Researcher: The target is a DUF2188 domain-containing protein from Phenylobacterium, possibly just one domain of it, and the binder is a nanobody.

Target sequence: MSDSLPTSERSARYQLAFLTDEWEWEADLVAPGPDQARAAARQALLDLVRKEKPALACVTLLEGAVKVGVWDWVQEQAVWTPL

Starting nanobody: QVQLQESGGGLVQPGGSLRLSCAASGFTGDDGFMSWVRQAPGEGREWVSSINLLIGRTYYADSVKGRFTIARDNVKNTLYLLMDSLKSDDTAVYYCARRDAGVRHTSWGQGTQVTVSS

This is the structural model for those sequences.
Amino acid sequence: MSDSLPTSERSARYQLAFLTDEWEWEADLVAPGPDQARAAARQALLDLVRKEKPALACVTLLEGAVKVGVWDWVQEQAVWTPL
Amino acid sequence: QVQLQESGGGLVQPGGSLRLSCAASGFTGDDGFMSWVRQAPGEGREWVSSINLLIGRTYYADSVKGRFTIARDNVKNTLYLLMDSLKSDDTAVYYCARRDAGVRHTSWGQGTQVTVSS
């Protein structure tokens, strides 16, 4: 038996794609809906900036293959750009 | 496979202007960062400016803010750095770099020399 999980039901509905001037990674995000997912993505950006103080940072919120929007760090503020 | 080729460097007097170009080929992505990074002799690399390819936002190091402008042409294959009010401290090799979302490595050009000399 293959150990692969079906992607449609066992994958998190949302994902965060982190990108800085030095590195990137993705993480699953469990949230009950889009407003909560957006808020969690904002908090993830704030945590990243506080911890690592990168020159550049953004967090892209995804729902499946769809890029919902981007939080980026501009002039010491988190700024949302919907896509 | 992304290939980057810089041009437009040269010798310029203080207060002068230059426009650097970075021609990109071998890619179709519209996500990630494109950046200018410079390296003066005997120094480490210094980030200069970037653009977020997905949302079009531009970013500048404090040392160049108000003097340099990063721009991307409408067909999305050439990155520019417009440099005004150049100072001797801007003397460096300028590199174009690209980091796409989900790609673990940065692509680099070979660099173009900018020399600001009185």

How does the starting design sit?

Modeller: All the structures and binding effects here are predicted by computation, and none is measured. Numbering runs sequentially along each chain, without an antibody scheme.

In the binder's CDR1 loop, Phe33 rests against target Leu19, Leu56 and Cys58, and Asp31 forms a salt bridge with target Lys67. Framework Trp47 meets target Ala55 and Leu56. In CDR2, Leu54 touches target Lys67 and Leu83, while Ile55, Arg57 and Tyr59 gather over the strands around target Asp72. From CDR3, Arg99 pairs with target Glu24.

Researcher: What does the binder replacement Ile55Tyr do?

Modeller: That mutant is far inferior to the start by the score. Ile55 fits against target Val70 and Thr81, whereas with tyrosine the binder cannot be placed reliably. The large ring may not fit where a compact, branched side chain does.

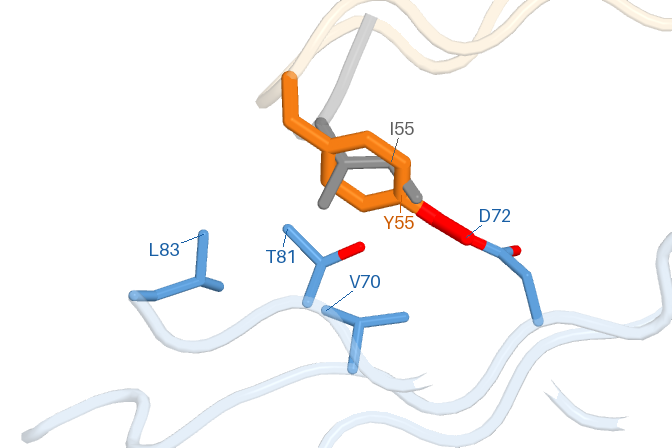
Ile55Tyr, with the old side chain in gray, the new one in orange, and target Val70, Asp72, Thr81 and Leu83 in blue. Only one of the repeated predictions is pictured each time, with dashes for its possible hydrogen bonds; a bond that most other predictions lack is treated as absent in the text.

Researcher: And Arg57Ser?

Modeller: By the score, it is inferior. Arg57 makes a salt bridge with target Asp72, lies against Val74 and hydrogen-bonds to Thr81. Serine offers only a hydrogen bond to target Asp72, probably lacking the reach for more. New contacts from binder Ile55 and Arg99 do not make up the difference.

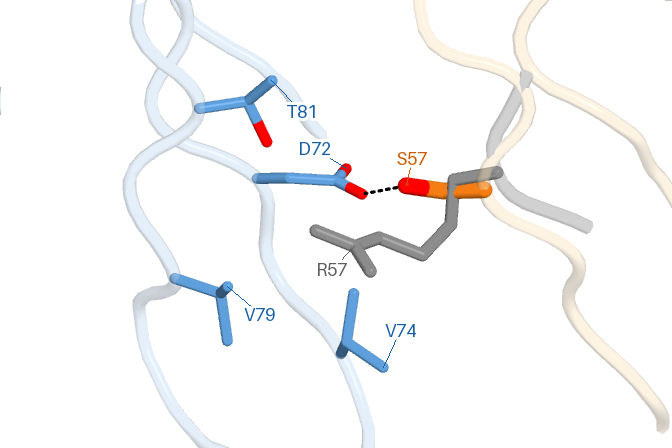
Arg57Ser beside target Asp72, Val74, Val79 and Thr81.

Researcher: How does Arg57Gln/Arg99Ile fare?

Modeller: It is far inferior by the score, and no dependable binding arrangement emerges. Neutral side chains cannot keep the arginines' salt bridges to target Asp72 and Glu24. That is a plausible cause, though the share of each replacement is unknown.

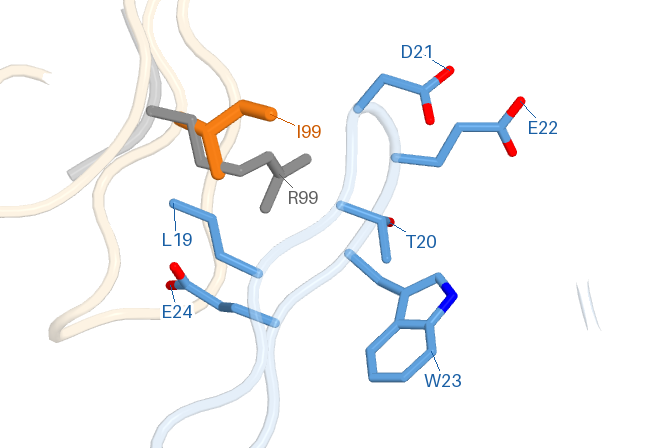
Arg99Ile with the target stretch from Leu19 to Glu24.

Researcher: What about Arg57Lys?

Modeller: Far inferior by the score, with the binder's placement uncertain. Lysine keeps the positive charge but lacks arginine's flat, branched tip, which may be what engages target Asp72 and Thr81 together. The contacts do not explain why it fares worse than serine.

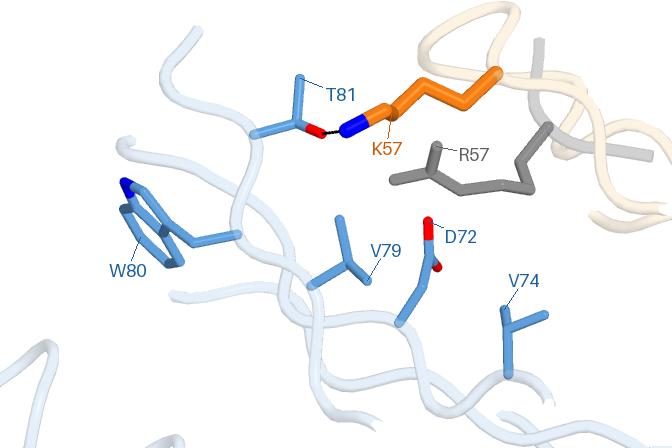
Arg57Lys near target Asp72, Val74 and Thr81.

Researcher: Take Asp31Glu/Ile55Arg.

Modeller: This pair is far inferior by the score and yields no trustworthy complex. Glutamate lengthens the acid that pairs with target Lys67, and arginine brings a long, charged chain to the spot beside target Val70. The latter is chemically more drastic, but neither effect is isolated.

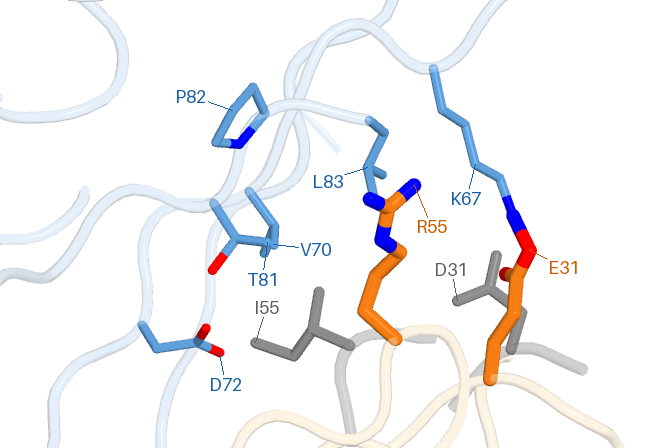
Asp31Glu/Ile55Arg with target Lys67, Val70, Asp72 and Thr81.

Researcher: What happens with Arg57Glu/Tyr59Ile?

Modeller: The mutant is far inferior by the score, and its docking is unresolved. Both original residues bond to target Asp72, and Tyr59 also leans on target Leu56. Glutamate may repel that aspartate, while isoleucine has no hydroxyl to offer it.

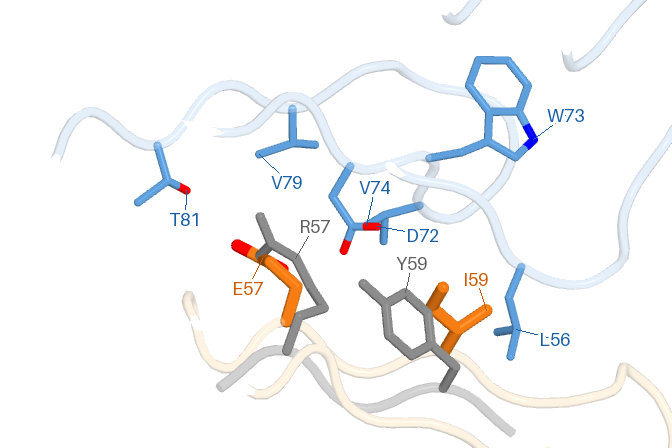
Arg57Glu/Tyr59Ile among target Leu56, Asp72, Val74 and Thr81.

Researcher: And Asp31Tyr on its own?

Modeller: It is inferior by the score. The salt bridge to target Lys67 gives way to a ring resting against that lysine. Binder Asp30 takes over the charge pairing, but apparently this is an imperfect substitute.

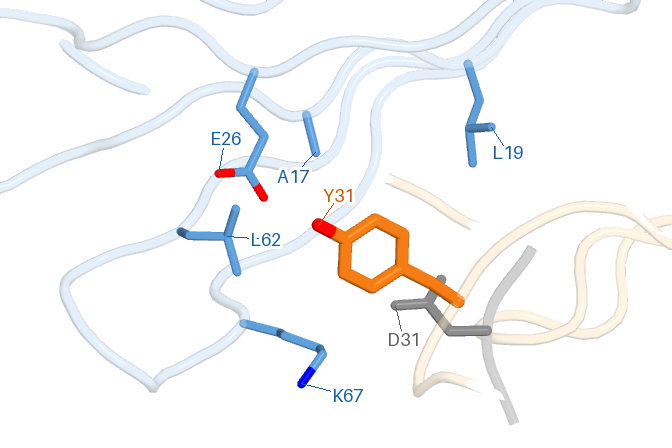
Asp31Tyr with target Leu19, Glu26 and Lys67.

Researcher: How about Phe33Arg/Arg57Lys?

Modeller: By the score it is far inferior, with no reliable fit to the target. Phe33 covers the hydrophobic patch of target Leu19, Leu56 and Cys58, an unlikely home for a charge. However, Arg57Lys alone already causes a large drop, so this says little about position 33.

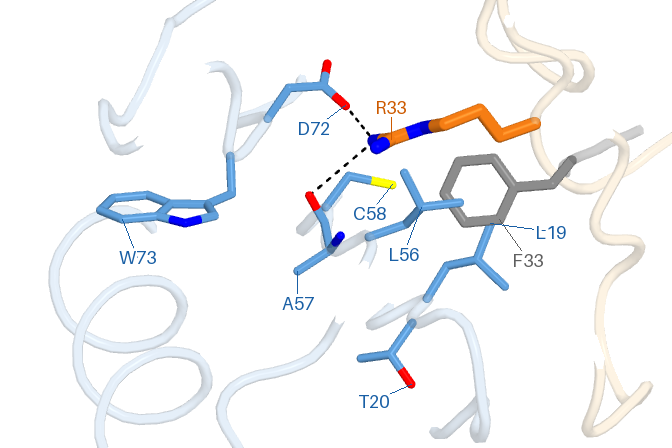
Phe33Arg beside target Leu19, Leu56 and Cys58.

Researcher: What comes of Gly32Val/Arg99Lys?

Modeller: A mutant far inferior by the score, whose position on the target is in doubt. Gly32 only grazes target Leu19, and Arg99 pairs with target Glu24. Valine might crowd or strain CDR1, or lysine might pair less well, and the two cannot be separated here.

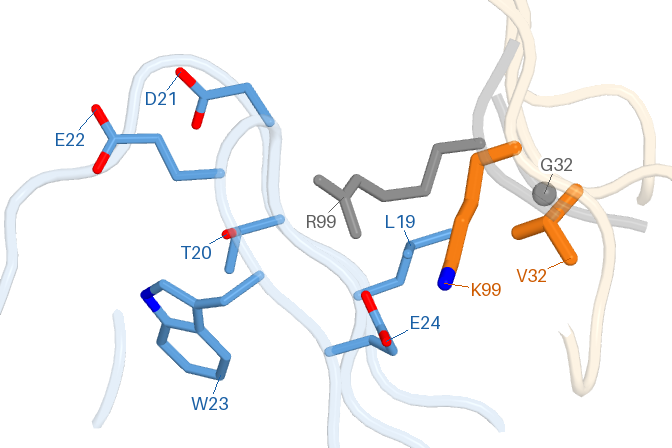
Gly32Val/Arg99Lys laid onto the earlier design's pose, with target Leu19 through Glu24.

Researcher: What does Asp30Asn give?

Modeller: It is superior by the score and becomes the best design so far, so Asn30 is carried forward. Neither residue at this CDR1 position keeps a lasting contact with the target. Elsewhere, binder Arg57 reaches target Val79, and the backbone of binder Gly102 hydrogen-bonds to target Glu24, which loses its salt bridge to binder Arg99. Removing the charge may help indirectly, by changing how the loops settle.

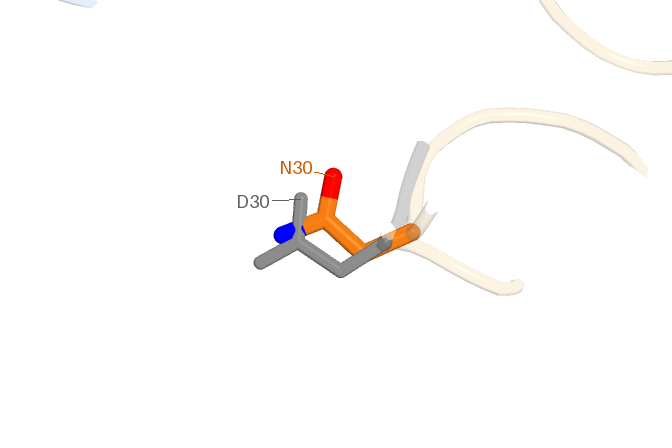
Asp30Asn, with no target residue close enough to draw.

Researcher: From there, Asn30Asp/Val103Arg?

Modeller: That is far inferior by the score to the best design so far. Position 30 still has no stable contact, and CDR3 position 103 only brushes target Glu24 with either side chain. Binder Leu54 and Arg99 gain packing, while Arg57 loses target Val79. Restoring Asp30 probably explains some of the drop, but the contacts do not account for its size.

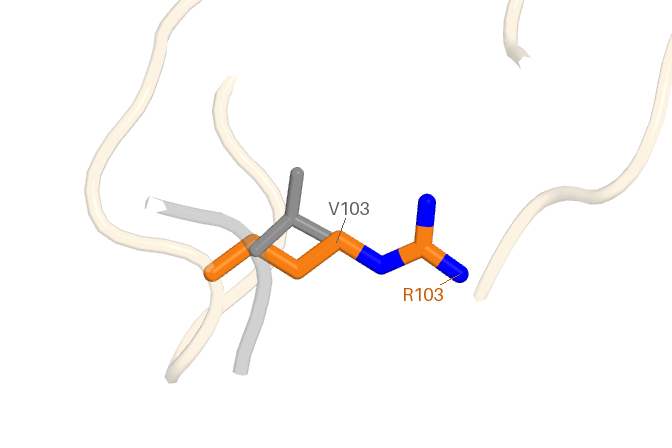
Val103Arg, with the old binder laid onto the new pose and no target residue near enough to show.

Researcher: And Asp100His/Ala101Tyr, in CDR3?

Modeller: Inferior by the score. Both original residues just skim target Glu24, as does the new histidine. The tyrosine settles against target Ala17 and Lys67, and binder Leu54 also meets that lysine. Meanwhile, binder Ser50 loses target Leu56 and binder Arg57 loses target Val79, so the added packing may come at the expense of the fit elsewhere.

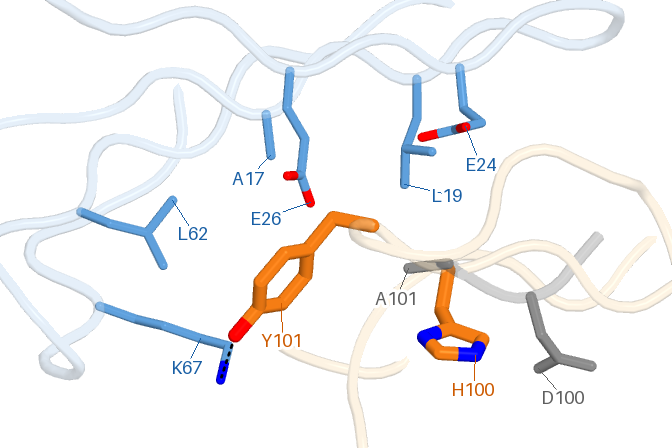
Asp100His/Ala101Tyr with target Ala17, Glu24 and Lys67.

Researcher: Where does Asp31Gln/Ile55Tyr land?

Modeller: It is far inferior by the score, without a credible docked structure. Glutamine gives up the charge that pairs with target Lys67, and tyrosine displaces an isoleucine now nestled against target Val70, Asp72 and Thr81. Given its effect on the starting design, Ile55Tyr could be enough to explain this.

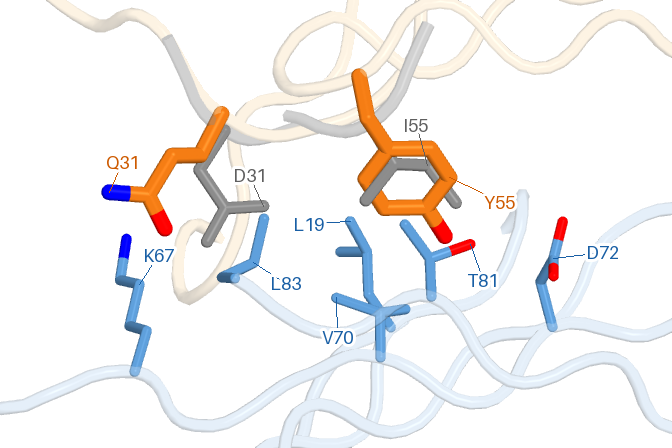
Asp31Gln/Ile55Tyr laid onto the earlier design's pose, with target Lys67, Val70, Asp72 and Thr81.

Researcher: What about Gly32Gln/Leu54Phe?

Modeller: By the score, this too is far inferior, and how it would sit is unclear. Gly32 lies at the edge of target Leu19, and Leu54 rests on target Leu83. Both replacements add bulk, so crowding at either site is possible.

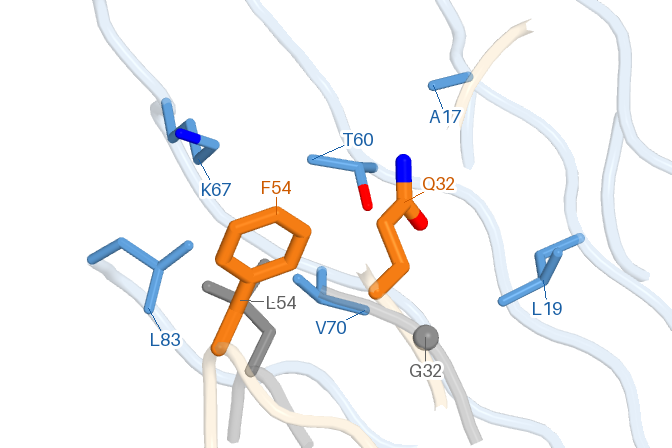
Gly32Gln/Leu54Phe near target Leu19, Lys67 and Leu83.

Researcher: How does Tyr59Gln/Ala101Arg fare?

Modeller: It is superior by the score, and both replacements join Asn30 in the best design so far. Tyr59 touches target Leu56 and hydrogen-bonds to target Asp72. Glutamine instead bonds to the backbone of target Trp73 and lies against target Val74. Where Ala101 hardly reaches target Glu24, arginine stretches over target Ala17 and Leu19 and hydrogen-bonds to the backbone of target Phe18.

Binder Phe33 also gains target Ala57 and binder Arg99 regains its salt bridge to target Glu24, although binder Trp47 loses target Leu56. Flexible side chains with polar tips seem to suit the accessible backbone of these strands, but neither replacement can be credited alone.

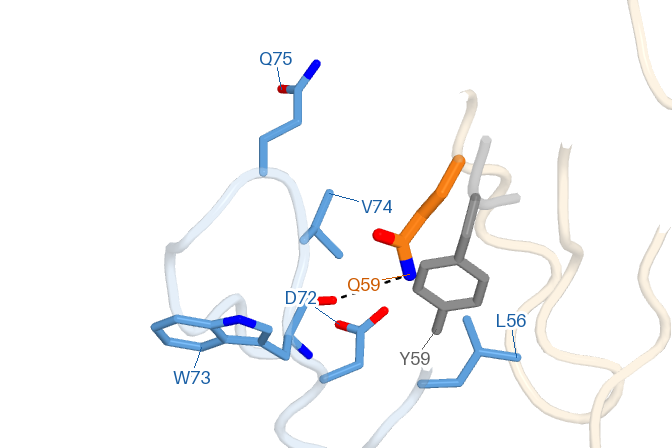
Tyr59Gln beside target Leu56, Asp72, Trp73 and Val74.

Researcher: On that design, what does Gly32Met/Ile55Asn do?

Modeller: The result is far inferior by the score, with no convincing placement. Methionine adds a long side chain where glycine scarcely meets target Leu19. Asparagine puts a polar group where isoleucine fits against target Val70, Asp72 and Thr81. Either could disturb the interface.

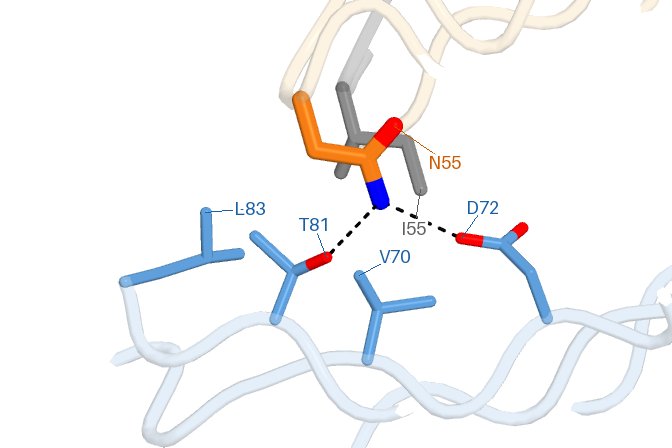
Ile55Asn from the double mutant, with target Val70, Asp72, Thr81 and Leu83.

Researcher: And Thr58Leu?

Modeller: It is about level by the score, so Thr58 stays. Although this CDR2 position lies between two interface residues, neither threonine nor leucine engages the target steadily, which probably explains the tolerance.

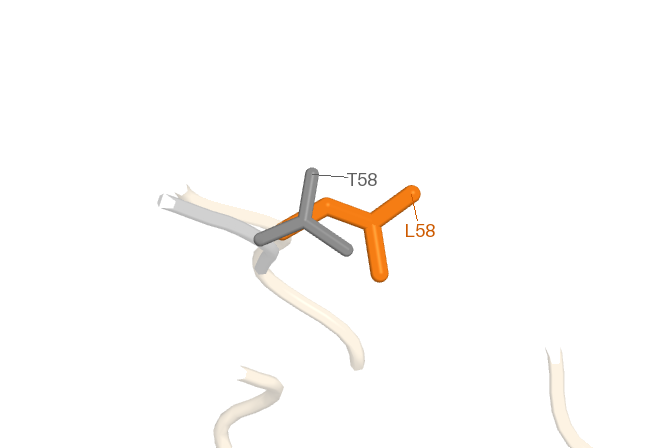
Thr58Leu, with no target residue within drawing range.

Researcher: What about Ile55Asn alone?

Modeller: By the score it is inferior. Asparagine keeps target Thr81 and hydrogen-bonds to target Asp72, but loses target Val70. Binder Asn52 also bonds to that aspartate, while binder Arg57 packs against it and loses the salt bridge. Binder Trp47 regains target Leu56, and binder Phe33 loses target Thr20. The new hydrogen bonds apparently do not repay the lost packing and charge pairing. The drop is smaller than with Gly32Met/Ile55Asn, suggesting that the methionine adds harm there.

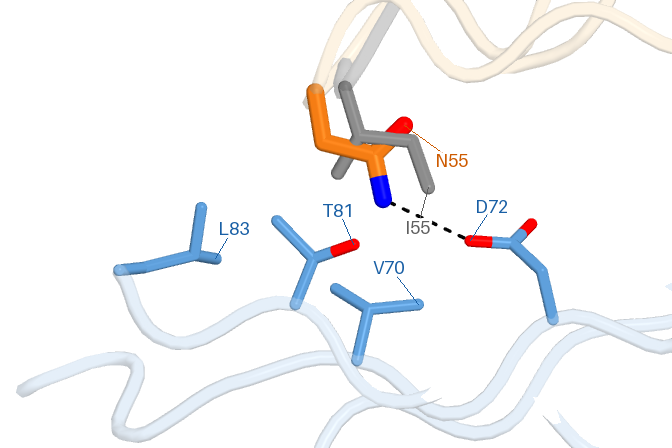
Ile55Asn alone, with target Val70, Asp72, Thr81 and Leu83.

Researcher: Which design is best overall?

Modeller: The one carrying Asp30Asn/Tyr59Gln/Ala101Arg. It is far superior to the start by the score, and its interface is predicted with confidence.

Final nanobody: QVQLQESGGGLVQPGGSLRLSCAASGFTGNDGFMSWVRQAPGEGREWVSSINLLIGRTQYADSVKGRFTIARDNVKNTLYLLMDSLKSDDTAVYYCARRDRGVRHTSWGQGTQVTVSS

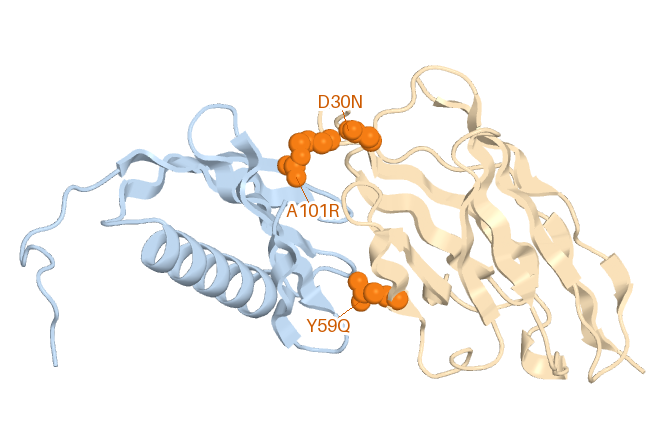
The whole final complex, with the target in pale blue, the binder in pale orange and the side chains that differ from the start as orange spheres.

Researcher: So what does this target want from a binder?

Modeller: The predictions favor arginine at binder position 57, pairing with target Asp72 while reaching Val74, Val79 and Thr81. Beside it, they favor a compact hydrophobic residue, isoleucine, at 55 over target Val70. Gln59 and Arg101 are favored as a pair, each combining packing with a hydrogen bond to a target strand's backbone. Neutral asparagine is preferred to aspartate at 30, despite making no steady contact.

The modelled interface also rests on aromatic Phe33 over the patch around target Leu19 and Leu56, on Leu54 against target Leu83, and on positively charged Arg99 at target Glu24. Those three are changed only in pairs, so their requirements are less certain. Binder Gly102 and Thr106 add hydrogen bonds to target Glu24 and the backbone of target Asp21, respectively.

The predictions argue against serine or even lysine at binder position 57, bulky or polar residues at 55, and tyrosine in place of Asp31. They probably also favor leaving Gly32 without a side chain.